The target surface considered here, on a 1-acyl-sn-glycerol-3-phosphate acyltransferase from Nocardioides, consisted of helices rich in aromatic and aliphatic residues, short stretches of strand, and loops bearing basic side chains. The binder was a 94-residue helical miniprotein. All structures and binding outcomes were computational estimates, and none was measured.

Target sequence: MTRPLRTEPDMLPDQPLFYSALKYALLAPWLKLALQPKVIGRENVPTSGGVLLAGNHLSYLDWLVVPMSLPRMVRYVAKAEYFEGTGLQGAWHRFFFTNTGNVPIDRSGATAAEGAMITAKRILNEGHIFGIYPEGTRSHDGRLYKGKTGVARIAFDTQVPLVPVAVIGTDTLAPAGKVVGRWTRPTIIFGEPIDLSPWAGREESREAQRELTDLVMERIAALSGQEYVADTYCADAKRALRESREG

Starting binder sequence: FDFSNSKDVSKLVKKMLKGFLDVLEKYFEDNDEMQKVVKELRKAAGKVLKKSDKKSMKKVIEDIAEAFFKTFEDDEELEDEVGGFFFILLLFLS

The starting design, which the model could not place reliably on the target, served as the first lead. Each trial introduced binder mutations into the current lead and was compared with it.

Trial 1, p.Phe3Leu + p.Tyr27Leu, was predicted to be about equivalent to the current lead. Binder Leu3, in the N-terminal loop, lay against target Leu26, and binder Leu27, in helix 1, against target Tyr82. These hydrophobic contacts brought no evident advantage, and the mutations were not kept.

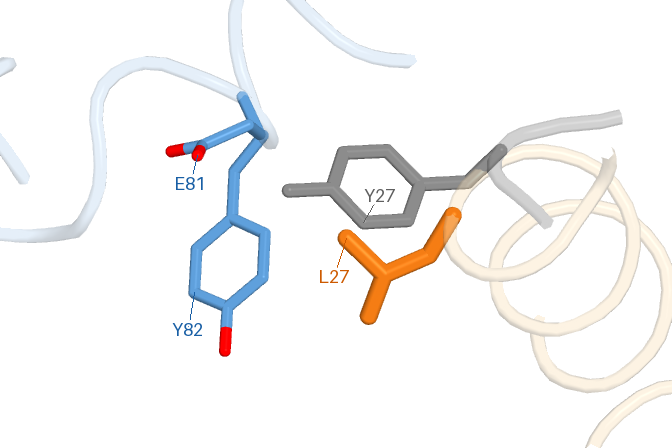
p.Tyr27Leu near target Glu81 and Tyr82, with the old binder superposed on the new pose, the old side chain gray, the new one orange and target residues blue. Throughout, dashed lines are the polar contacts of just the one model drawn; the description keeps to bonds found in a majority of the models.

In trial 2, p.Glu66Arg + p.Ile88Leu hindered predicted binding. The pair reversed a charge in helix 3 and shifted a side-chain branch in helix 4. The binder's placement remained uncertain, so contacts could not explain the decline.

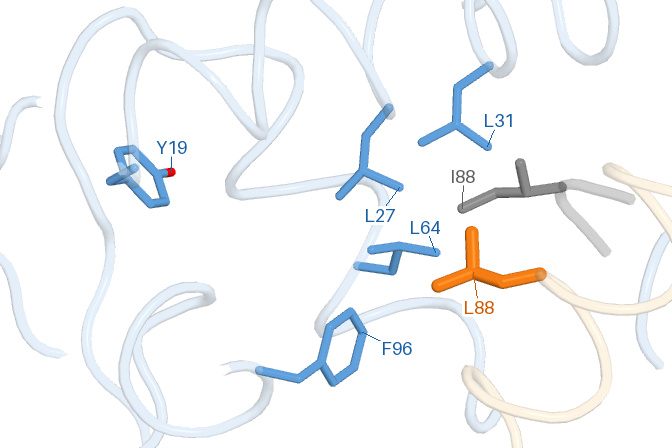
p.Ile88Leu with target Tyr19, Leu27, Leu31, Leu64 and Phe96.

According to the model, p.Gly19Leu + p.Leu24Ser + p.Glu81Met in trial 3 likely had little effect on binding. Binder Leu19 and Ser24, in helix 1, made no consistent target contact, while Met81, in helix 4, rested against target Tyr82 and Phe97. Methionine suited these aromatic neighbors chemically, but the set was not adopted.

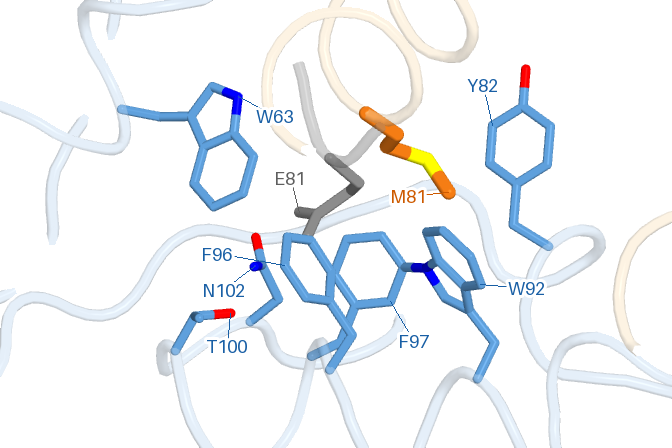
p.Glu81Met with target Trp63, Tyr82, Trp92, Phe96 and Phe97.

Trial 4, p.Met16Glu + p.Ala65Val + p.Leu90Arg, gave weaker predicted binding than the current lead. Hydrophobic residues in helices 1 and 4 became charged, and a β-branched residue entered helix 3. Any of these might have unsettled the fold, but no dependable pose was available to identify a cause.

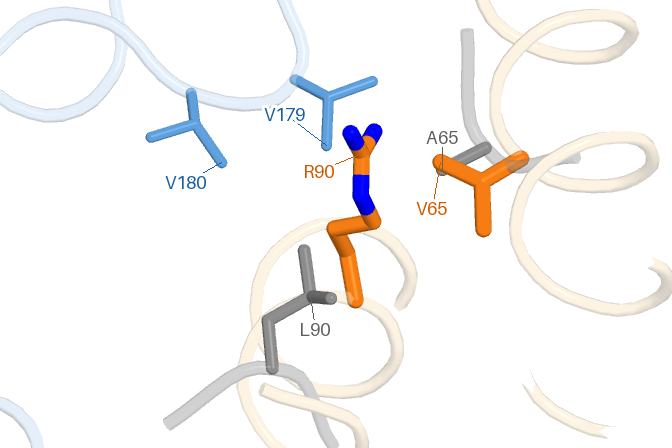
p.Leu90Arg and p.Ala65Val with target Val179 and Val180.

In trial 5, p.Phe69Tyr + p.Glu77Asp + p.Phe86Met was computed to hinder binding. These mutations added a hydroxyl in helix 3 and, in helix 4, shortened an acidic side chain and removed a ring. The interface stayed undefined and the loss unexplained.

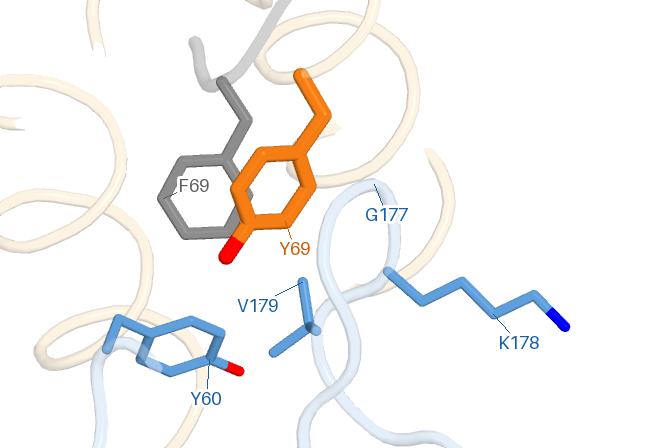
p.Phe69Tyr with target Tyr60, Gly177, Lys178 and Val179.

For trial 6, the model suggested that p.Tyr27Lys + p.Val37Ile likely left binding unchanged. Neither a positive charge in helix 1 nor a slightly larger aliphatic residue in helix 2 was accompanied by a reliable pose, and the lead was retained.

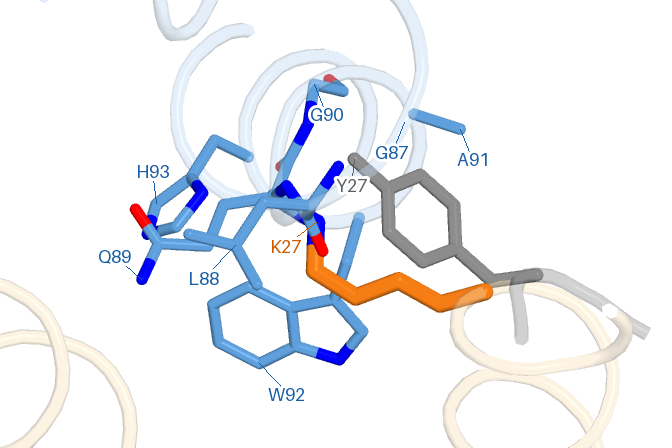
p.Tyr27Lys near target Leu88, Gln89, Trp92 and His93, with the old binder superposed on the new pose.

Trial 7, p.Lys26Glu + p.Phe28Leu, roughly matched the current lead in predicted binding. This charge reversal and ring removal, both in helix 1, left the binder without a well-defined position on the target and were not carried forward.

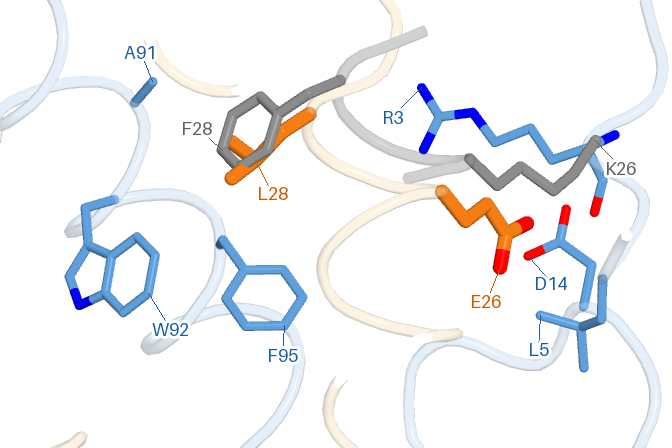
p.Lys26Glu and p.Phe28Leu with target Ala91, Trp92 and Phe95, among others.

In trial 8, p.Tyr27Leu + p.Val82Gly + p.Phe87Leu impaired modelled binding. Each mutation reduced hydrophobic bulk, and glycine tends to destabilize helices, so helix 4 may have suffered. There were no trustworthy contacts against which to check this inference.

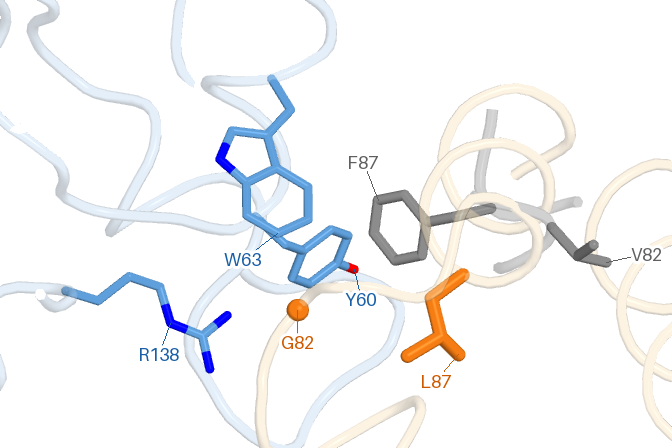
p.Phe87Leu and p.Val82Gly near target Tyr60, Trp63 and Arg138, with the old binder superposed on the new pose.

By the model's estimate, p.Glu77Asp + p.Glu81Arg + p.Ile88Glu in trial 9 likely diminished binding. Binder positions 77 and 81 remained charged, and helix 4 acquired a further charge in place of isoleucine. This may have been a poor match for a largely nonpolar surface, although the pose was again unresolved.

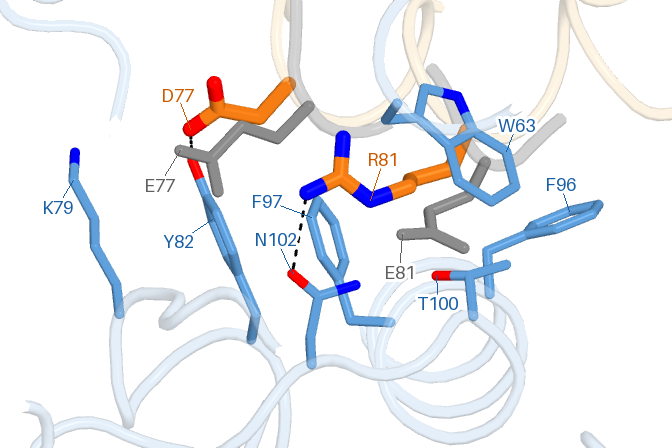
p.Glu81Arg and p.Glu77Asp with target Trp63, Lys79, Tyr82, Phe96 and Phe97.

Trial 10, p.Glu77Gln + p.Glu81Met + p.Gly84Ile, was predicted to bind more strongly than the current lead and replaced it. Helix 4 now had a defined seat. Binder Gln77 hydrogen-bonded to the backbone of target Val77 and lay against Ala78 and Tyr82. Binder Met81 met target Trp63, Phe96 and Phe97, and binder Ile84 also reached Trp63.

Removing negative charge and adding nonpolar bulk along one helical face plausibly suited this aromatic patch. Glutamine can also donate hydrogen bonds, and isoleucine supports a helix better than glycine. No mutation could be credited alone, and Met81 had already appeared without a net gain in trial 3.

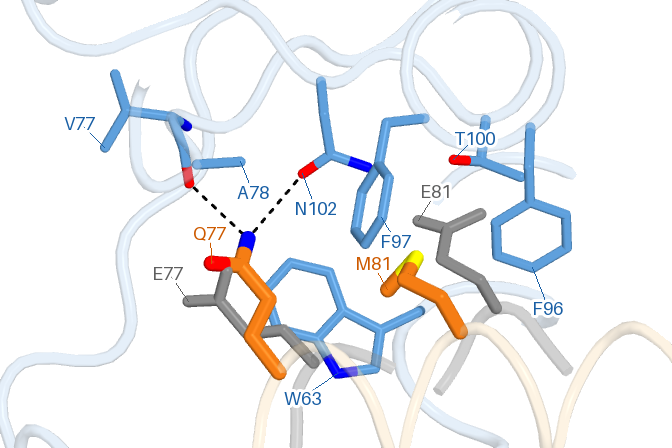
p.Glu81Met and p.Glu77Gln with target Trp63, Val77, Ala78, Phe96 and Phe97.

In trial 11, p.Lys26Glu + p.Leu78Tyr greatly helped predicted binding, and the variant became the current lead. Binder Lys26 had only grazed target Gln89, whereas Glu26 sat against Leu88 and Gln89 and hydrogen-bonded to their backbone. A carboxylate can accept bonds from the exposed amides at the start of a helix, which lysine cannot.

In helix 4, binder Leu78 had contacted target Phe97. Tyr78 kept that contact, extended to target Tyr82 and His93, and hydrogen-bonded to His93, apparently making use of both ring and hydroxyl. The two contributions were not separated. Glu26 had brought no net gain in trial 7, so any benefit may have depended on an already seated binder.

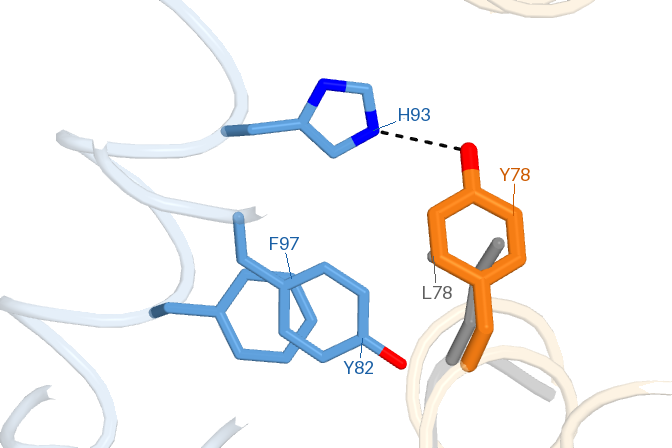
p.Leu78Tyr with target Tyr82, His93 and Phe97.

In trial 12, the model indicated that p.Tyr27Leu + p.Phe87Leu + p.Phe92Glu likely reduced binding. Binder Leu27 preserved the tyrosine's contacts with target Gln89 and His93. Binder Phe87 had spanned target Leu31, Leu35, Tyr60, Leu61 and Leu64; Leu87 kept only Tyr60 and picked up Val179. Binder Glu92 scarcely reached target Trp30, against which Phe92 had rested.

Elsewhere, binder Glu26 gained target Gly87, but binder Phe3, Ala65 and Glu66 lost target Trp30, Val179 and Lys178, respectively. The loss of hydrophobic coverage at the end of helix 4 was the most plausible cause, and the variant was discarded.

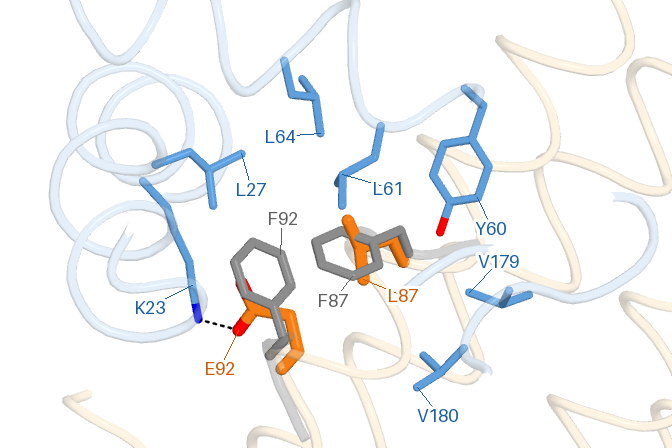
p.Phe87Leu and p.Phe92Glu with target Leu27, Tyr60, Leu61, Leu64 and Val179.

Trial 13, p.Gly19Leu + p.Phe69Met, showed stronger predicted binding than the current lead and was adopted. Binder Gly19 had made no lasting contact, while Leu19 reached target Leu88 and Trp92. It had not done so in trial 3, suggesting that its role depended on the rest of the interface. In helix 3, Met69 kept the phenylalanine's contacts with target Lys178 and Val179 and exchanged Gly177 for Tyr60, perhaps through its greater flexibility.

Binder Ile84 also gained target Leu64, whereas binder Gln77 lost target Trp63 and binder Asp80 lost a hydrogen bond to target His57. The added nonpolar packing may have outweighed these losses.

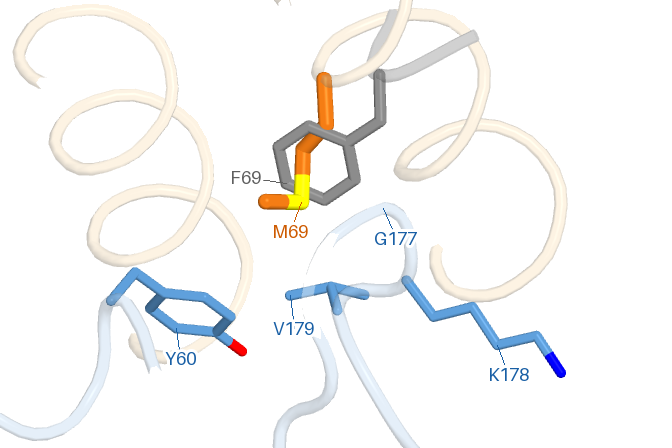
p.Phe69Met with target Tyr60, Gly177, Lys178 and Val179.

In trial 14, p.Ser10Leu + p.Lys51Ala was essentially binding-neutral in the prediction. Neither binder position, in helix 1 and a loop respectively, engaged the target consistently before or after mutation. The hydrogen bond from binder Asp80 to target His57 returned without evident benefit, and the lead stood.

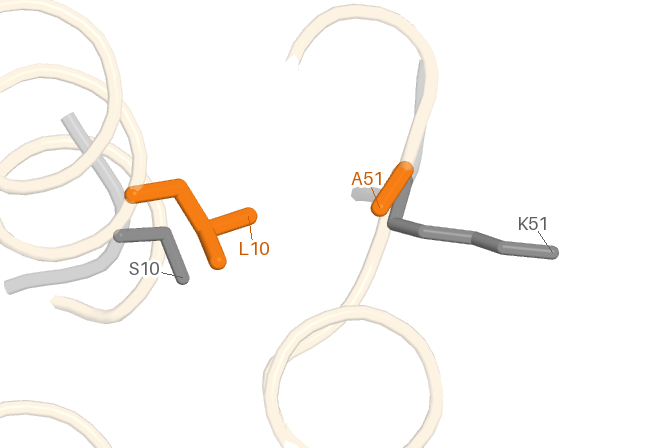
p.Ser10Leu and p.Lys51Ala, with no target residue near enough to be drawn.

As modelled, p.Val23Gly + p.Glu79Ala + p.Phe92Leu in trial 15 likely diminished binding severely. Binder Val23 had nestled against target Leu88, Gln89 and Trp92, whereas Gly23 only brushed Gln89 and His93. Binder Leu19 and Glu26 also lost Leu88, including the backbone hydrogen bond from Glu26. Binder Ala79 could not maintain the glutamate's salt bridge to target Arg138, although binder Leu92 still contacted target Trp30.

New contacts from binder Gln77, Tyr78 and Asp80, to target Trp63, Phe97 and His57 respectively, did not compensate. A loosened helix 1 and the missing salt bridge probably both contributed, and the variant was rejected.

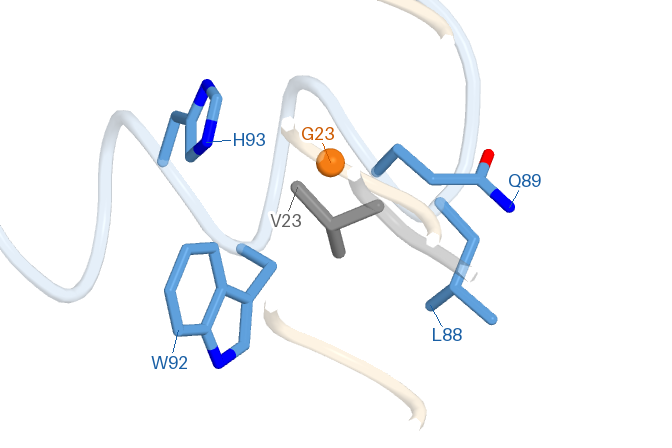
p.Val23Gly with target Leu88, Gln89, Trp92 and His93.

The best design overall was that of trial 13, carrying p.Gly19Leu + p.Lys26Glu + p.Phe69Met + p.Glu77Gln + p.Leu78Tyr + p.Glu81Met + p.Gly84Ile. It had a confidently modelled interface and far better predicted binding than the starting design.

Final binder sequence: FDFSNSKDVSKLVKKMLKLFLDVLEEYFEDNDEMQKVVKELRKAAGKVLKKSDKKSMKKVIEDIAEAFMKTFEDDEQYEDMVGIFFFILLLFLS

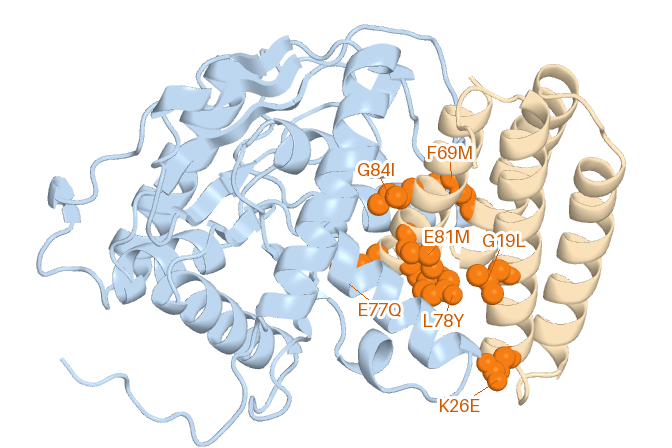
The final complex, with the target pale blue, the binder pale orange and side chains differing from the start shown as orange spheres.

Taken together, the predictions favored a nonpolar face on binder helix 4: flexible methionine at 81 and aliphatic isoleucine at 84 against the aromatic patch around target Trp63 and Phe96, and phenylalanine at 87 among the target's leucines. Binder Leu91 and Phe92 covered target Trp30, while Met69, Phe86 and Leu90 met target Val179. On helix 1, aliphatic side chains at 19 and 23 suited target Leu88 and Trp92.

The favored polar groups had specific partners: binder Glu26 and Gln77 for exposed target backbone, Tyr78 for target His93, and the acidic Asp75, Glu76, Glu79 and Asp80 for target Lys79, Arg138 and Lys238. Because mutations were always tested in groups, the cautions remained inferences. The predictions argued against charge on the nonpolar face of helix 4, a smaller side chain at 87, glycine at 23 and loss of the acid at 79, and offered no reward for added hydrophobicity away from the interface.